Researcher: The target is an ABM domain-containing protein from Purpureocillium, possibly a single domain of it, and the binder is a nanobody.

Target sequence: MTLTTKRGLSVHISLFIAPENVSRFFEAFKPVYEKTLAEPECLFIEAYLASDDPGHIRLVENWDASVEFLKARSGREEFKDYFAFIETLFVKPRRIEVFNRLDGFYAARE

Starting nanobody: DVQLVESGGGLVQPGGSLRLSCAASESISFWDSMAWYRQGPGEQRELVAVIISGVYPKYADSVKGRFTISRDNAKNMVYLLMSNLRPEDTAVYYCNRPGDKPWGQGTQVTVSS

How does the starting design sit?

Modeller: All the structures and binding effects here are computed predictions, and none is a laboratory measurement. Numbering runs sequentially along each chain, without an antibody scheme.

In the nanobody's CDR1 loop, Phe30 rests on the target's Lys71. Trp31 lies against Leu70 and Lys71 on a helix and Ile96 and Val98 on a strand, and hydrogen-bonds to Ser74 and, through a backbone link, to Arg94. Ser33 hydrogen-bonds to the target's Glu87.

In CDR2, Ile52 meets the target's helical Phe83 and Ala84, while Ser53 touches Phe83 and hydrogen-bonds to Arg94. Val55 sits against the target's Gly75, and Tyr56 against its Lys80. From CDR3, Arg97 and Asp100 both lean on Pro93 in a target loop.

Researcher: What does the edit Asp100Thr do in CDR3?

Modeller: The variant scores below the starting design, which stays as the working design. Asp100 lies against the target's Pro93, but with threonine the nanobody has no reliable placement. The edit removes a charge and adds a branch near the backbone; the contacts don't reveal whether either matters.

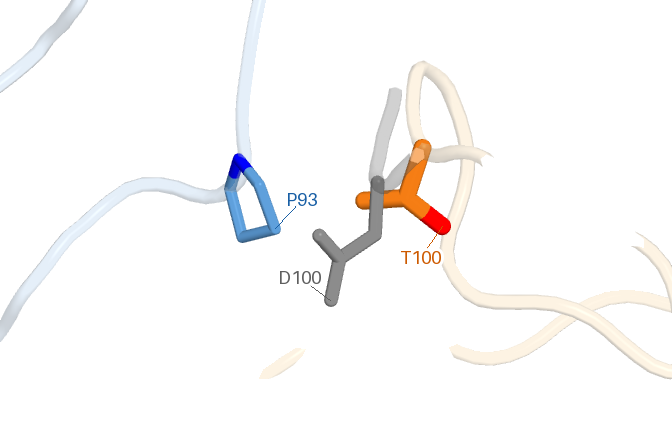
Asp100Thr beside the target's Pro93, with the old side chain gray, the new one orange and target residues blue. Here and below, any dashes link polar atoms that lie close in one sampled model; the text counts only contacts that most of the models share.

Researcher: And Val55Leu, in CDR2?

Modeller: It is predicted to bind more weakly, so valine stays. Val55 fits against the target's Gly75, where the lack of a side chain lets a neighbour come close to the helix. Longer leucine may crowd that spot, though its pose is too uncertain to tell.

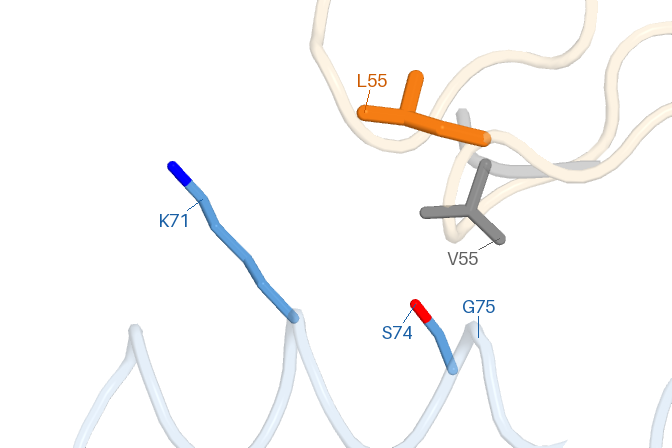
Val55Leu with the target's Lys71, Ser74 and Gly75.

Researcher: How does Ser53Gly fare in the same loop?

Modeller: The modelled interaction gets weaker, and the edit is dropped. Serine touches the target's Phe83 and hydrogen-bonds to Arg94. Glycine yields no dependable pose, plausibly because it has no side chain to offer either residue and makes the loop more flexible.

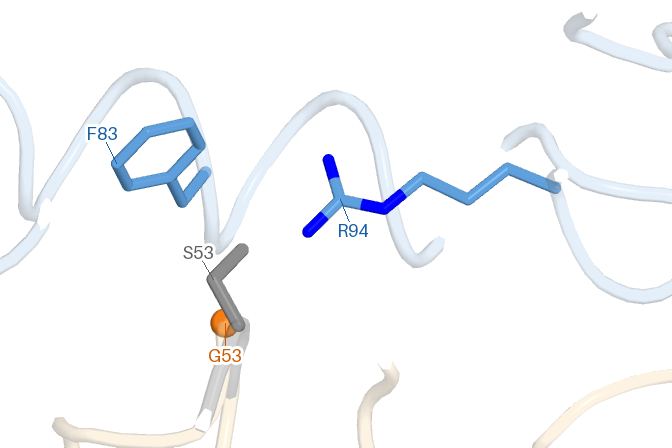
Ser53Gly with the target's Phe83 and Arg94.

Researcher: What about Ser53Arg?

Modeller: This also scores below the working design, which keeps serine. No trustworthy arrangement replaces serine's contacts with Phe83 and Arg94. A long, positive side chain is probably a poor neighbour for the target's own positive Arg94.

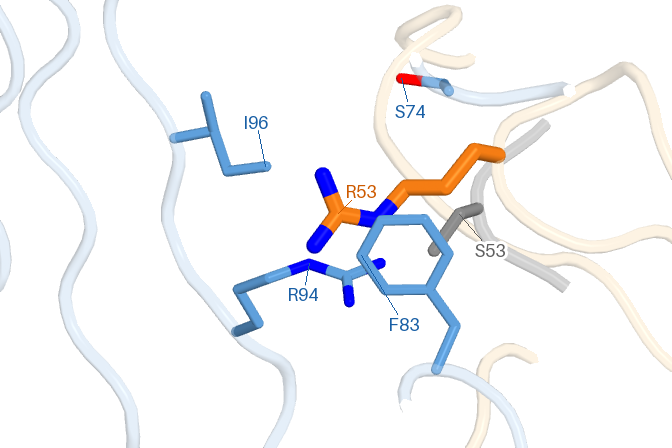
Ser53Arg among the target's Ser74, Phe83, Arg94 and Ile96.

Researcher: What comes of Tyr56Phe, further along CDR2?

Modeller: The variant is predicted to bind more tightly and becomes the working design. Tyrosine rests only on the target's Lys80, whereas phenylalanine also reaches Ser74, Gly75, Arg76 and Phe83. The two differ by just a hydroxyl, and losing that polar group seems to let the ring settle more fully into this patch.

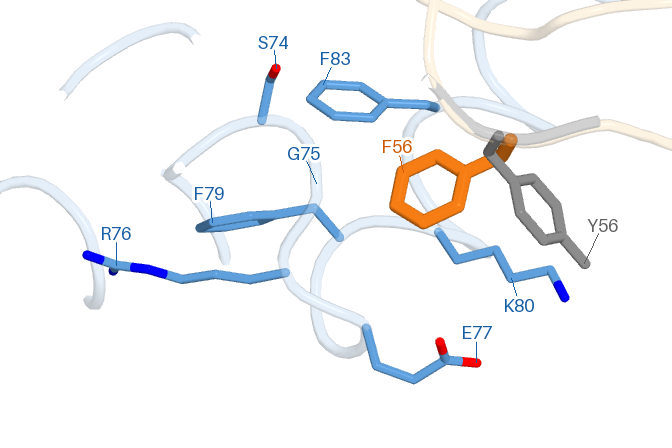
Tyr56Phe with the target's Ser74, Gly75, Arg76, Lys80 and Phe83.

Researcher: With Phe56 in place, how does Trp31Tyr in CDR1 compare?

Modeller: It scores far below the working design, so tryptophan remains. Trp31 spans the target's Leu70, Lys71, Ile96 and Val98, with hydrogen bonds to Ser74 and Arg94. Tyrosine leaves the binding position unresolved. Its single ring likely cannot cover the same largely nonpolar surface, and its hydrogen-bonding group sits differently.

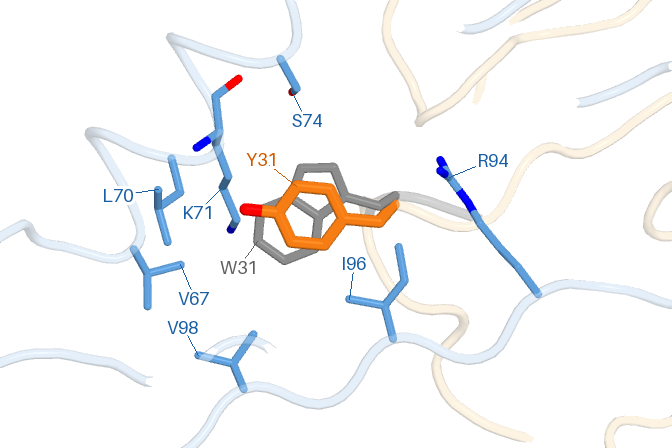
Trp31Tyr laid onto the earlier design's pose, with the target's Leu70, Lys71, Ser74, Arg94, Ile96 and Val98.

Researcher: What happens with Pro98Ile in CDR3?

Modeller: Predicted binding is about the same, and proline is retained. In the working design it lies against the target's Glu87, while isoleucine only grazes Glu87 and Pro93. That suggests neither the proline ring nor its contact contributes much.

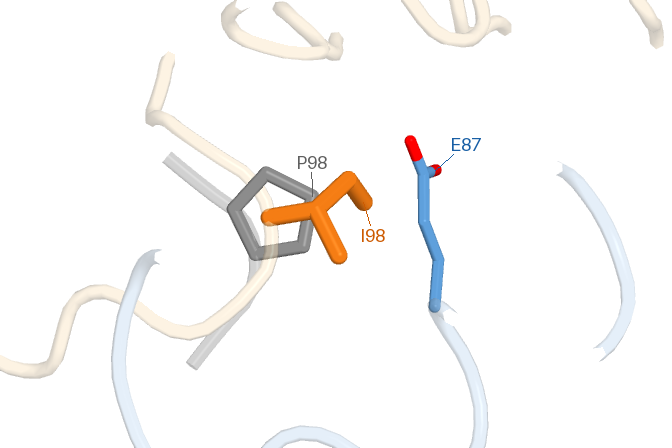
Pro98Ile next to the target's Glu87.

Researcher: And Ser33Ile, in CDR1?

Modeller: The modelled interaction gets much weaker, so Ser33 stays. Its hydroxyl hydrogen-bonds to the target's Glu87, and with isoleucine no convincing complex emerges. Isoleucine cannot make that bond, and would presumably press nonpolar bulk against a charged group.

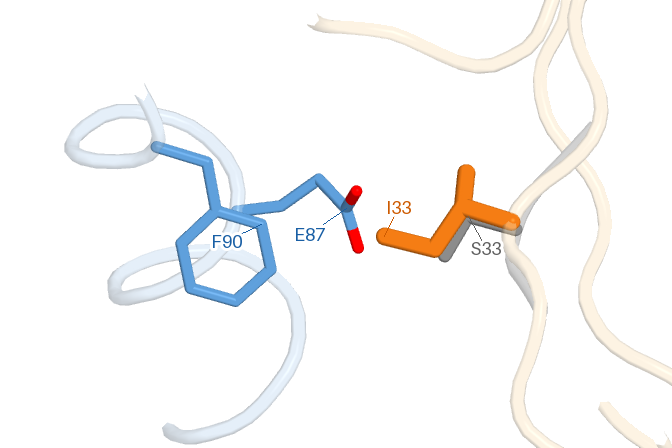
Ser33Ile laid onto the earlier design's pose, near the target's Glu87 and Phe90.

Researcher: How does Phe56Arg do?

Modeller: It is predicted to bind far more weakly and is set aside. The phenylalanine ring nestles among the target's Ser74, Gly75, Arg76, Lys80 and Phe83, whereas the arginine variant's placement is doubtful. Both tyrosine and phenylalanine sit here, so the patch appears to suit a ring better than another positive charge beside Arg76 and Lys80.

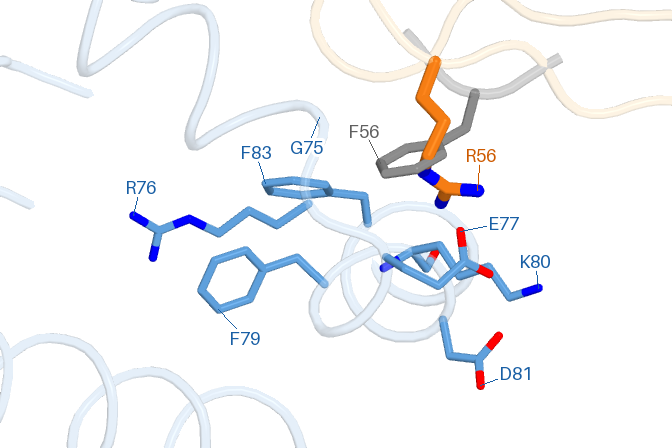
Phe56Arg with the target's Gly75, Arg76, Glu77, Lys80 and Phe83.

Researcher: What is the effect of Gly99Phe in CDR3?

Modeller: The variant scores roughly level with the working design, which keeps glycine. Gly99 only skims the target loop from Phe90 to Pro93. Phenylalanine makes firmer contact with Phe90 and Lys92, but the nanobody's Pro98 comes away from Glu87. The gain and loss may cancel, or both may simply be minor.

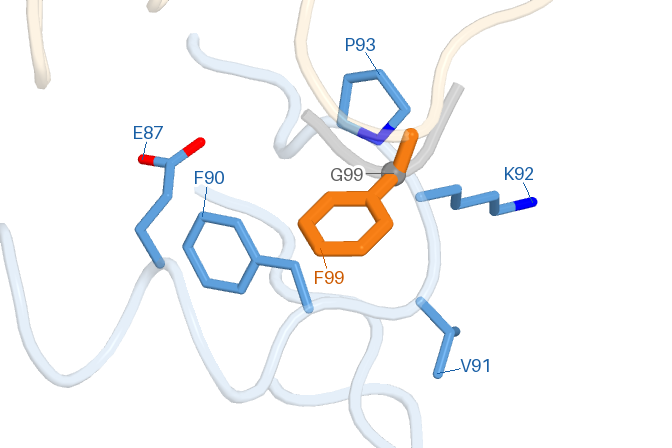
Gly99Phe with the target's Glu87, Phe90, Val91, Lys92 and Pro93.

Researcher: What about Asp100Ser, next door?

Modeller: The modelled interaction hardly changes, and aspartate stays. Serine lies against the target's Pro93 just as aspartate does, so the negative charge looks dispensable. Threonine's poorer showing may therefore reflect its branched shape, although that variant has Tyr56 rather than Phe56.

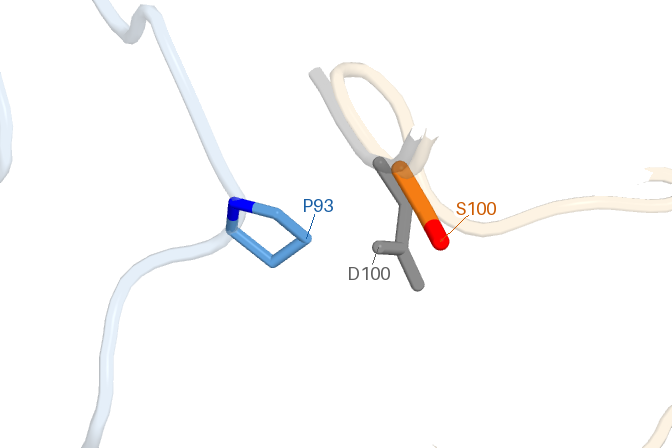
Asp100Ser beside the target's Pro93.

Researcher: How does Val55Leu fare now that its neighbour is Phe56?

Modeller: Again it scores below the working design and is not kept. Valine's contact with the target's Gly75 gives way to an uncertain pose. The same result with either neighbour supports the idea that this spot suits the shorter side chain.

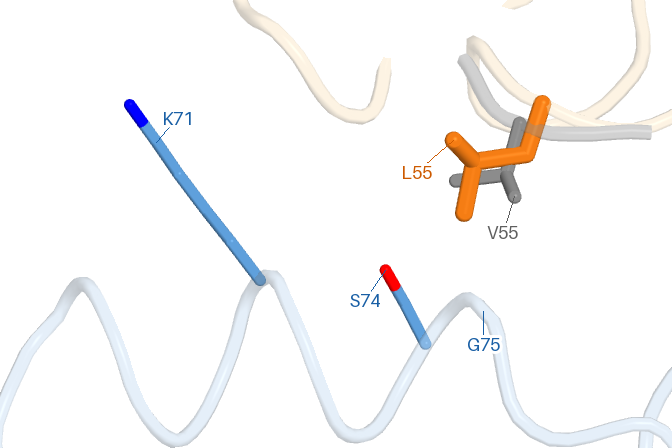
Val55Leu in the Phe56 design, with the target's Lys71, Ser74 and Gly75.

Researcher: And Ser53Ile?

Modeller: This variant is predicted to bind far more tightly, and it takes over as the working design. Isoleucine gives up serine's hydrogen bond to the target's Arg94 and instead lies against both Phe83 and Arg94. Elsewhere on the nanobody, Ser33 gains a hydrogen bond to Arg94, while Trp31 loses its backbone link to it.

A likely reading is that the site favors compact nonpolar bulk, which neither glycine nor arginine supplies, while Ser33 takes over as a polar partner for Arg94.

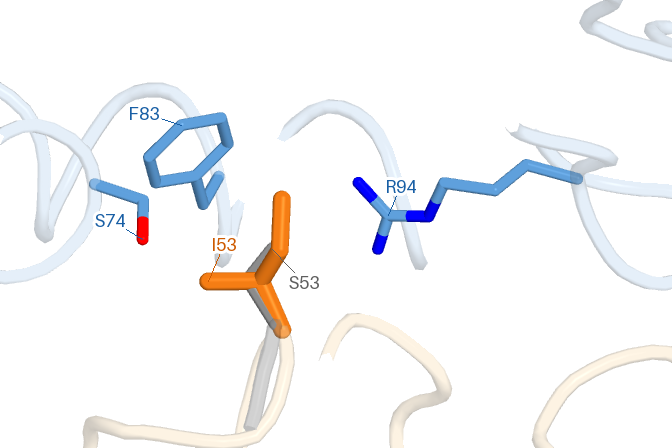
Ser53Ile with the target's Ser74, Phe83 and Arg94.

Researcher: With Phe56 and Ile53 both present, what does Gly99Arg do?

Modeller: Predicted binding is essentially unchanged, so glycine remains. Where glycine only brushes the target, arginine hydrogen-bonds to the backbone of Thr88 and Phe90 and lies along Phe90, Val91 and Lys92. The nanobody's Ile53 also picks up Ser74. However, Ser33 loses its bond to the target's Arg94, and Phe56 parts from Phe83. As with phenylalanine here, new contacts seem to be offset by losses elsewhere.

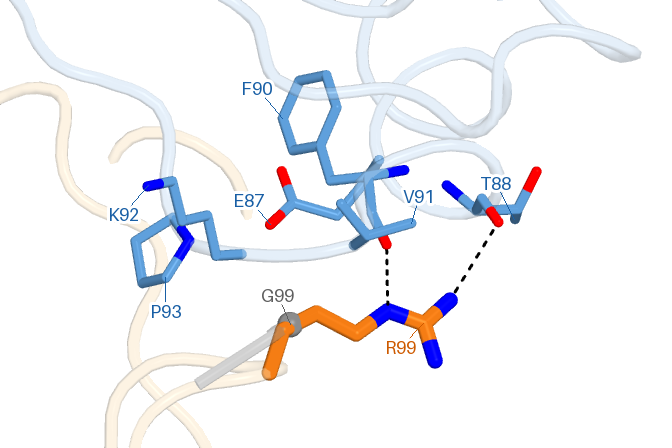
Gly99Arg with the target's Glu87, Thr88, Phe90, Val91, Lys92 and Pro93.

Researcher: How does Ser33Glu compare?

Modeller: It scores far below the working design, and serine is kept. Ser33 now hydrogen-bonds to both Glu87 and Arg94 on the target, while the glutamate variant cannot be placed with confidence. Glutamate could in principle pair with Arg94, but it would also bring a like charge near Glu87. Taken with isoleucine, this points to a need for something small, polar and uncharged.

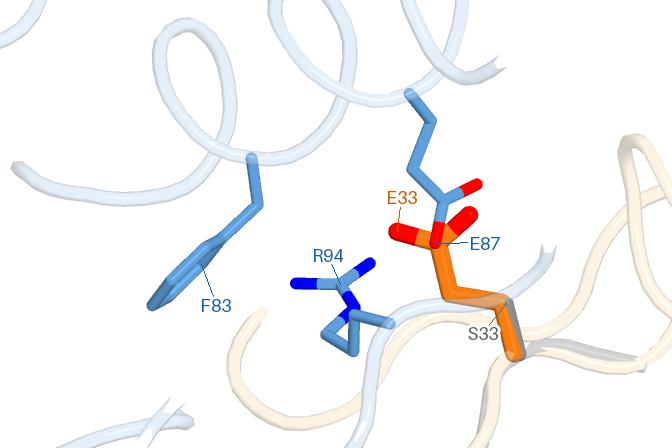
Ser33Glu laid onto the earlier design's pose, with the target's Phe83, Glu87 and Arg94.

Researcher: What follows from Arg97Leu in CDR3?

Modeller: The modelled interaction weakens sharply, so arginine stays. Arg97 leans on the target's Pro93, and leucine gives no credible pose. That contact alone doesn't explain so large an effect; arginine may also help hold the nanobody's loops in shape.

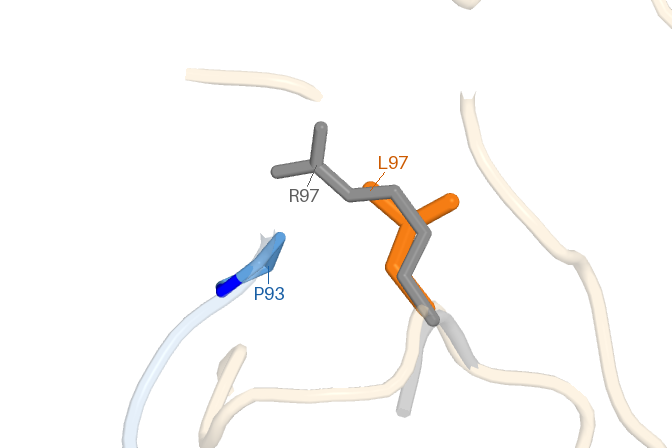
Arg97Leu laid onto the earlier design's pose, beside the target's Pro93.

Researcher: And Val50Gly, at the start of CDR2?

Modeller: It scores above the working design and is carried forward. Valine only grazes the target's Glu87, and glycine has no consistent target contact, but the nanobody's Ile53 gains a backbone hydrogen bond with Glu87. The benefit therefore looks indirect: removing the side chain may give the loop room to settle against the helix.

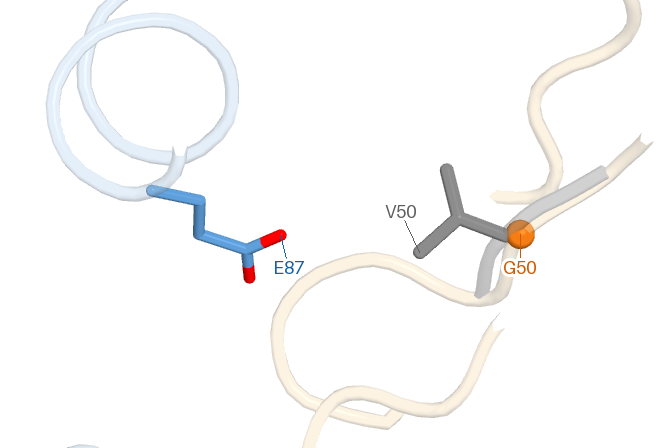
Val50Gly near the target's Glu87.

Researcher: Which design comes out best overall?

Modeller: The one combining Tyr56Phe, Ser53Ile and Val50Gly. It is predicted to bind far more tightly than the starting design, and its modelled interface is confident.

Final nanobody: DVQLVESGGGLVQPGGSLRLSCAASESISFWDSMAWYRQGPGEQRELVAGIIIGVFPKYADSVKGRFTISRDNAKNMVYLLMSNLRPEDTAVYYCNRPGDKPWGQGTQVTVSS

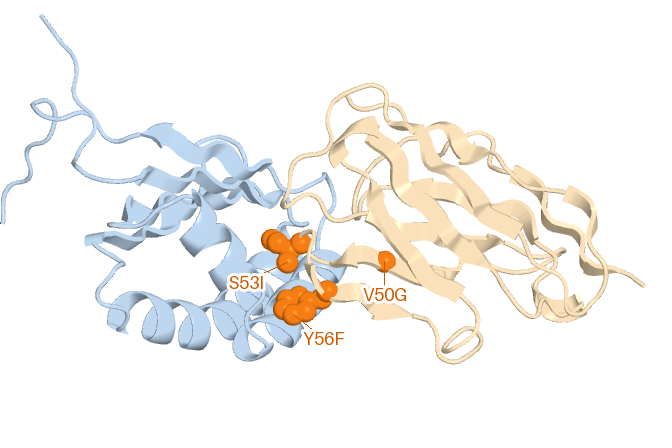
The whole final complex, with the target pale blue, the nanobody pale orange and side chains that differ from the start as orange spheres.

Researcher: So what does this target want from a binder?

Modeller: The predictions favor well-fitted nonpolar side chains around a small polar link. The nanobody's Trp31 covers the target's Leu70, Lys71, Ile96 and Val98, with Phe30 alongside on Lys71. Ile52, Ile53 and Phe56 gather around the target's Phe83, with a compact hydrophobic residue preferred at 53 and a ring without a hydroxyl at 56. Ser33 bridges the target's Glu87 and Arg94, and glycine at 50 appears to leave useful room near Glu87. Valine suits position 55 against the target's Gly75, and Arg97 is worth keeping beside Pro93.

The predictions disfavor arginine at 53 or 56, both near positive target residues, and isoleucine or glutamate at 33. They also count against tyrosine at 31, glycine at 53, leucine at 55 or 97, and threonine at 100. Positions 98 and 99 tolerate the replacements tried, as 100 does serine, but extra contacts from 99 bring no clear predicted gain and come with lost contacts elsewhere in the interface.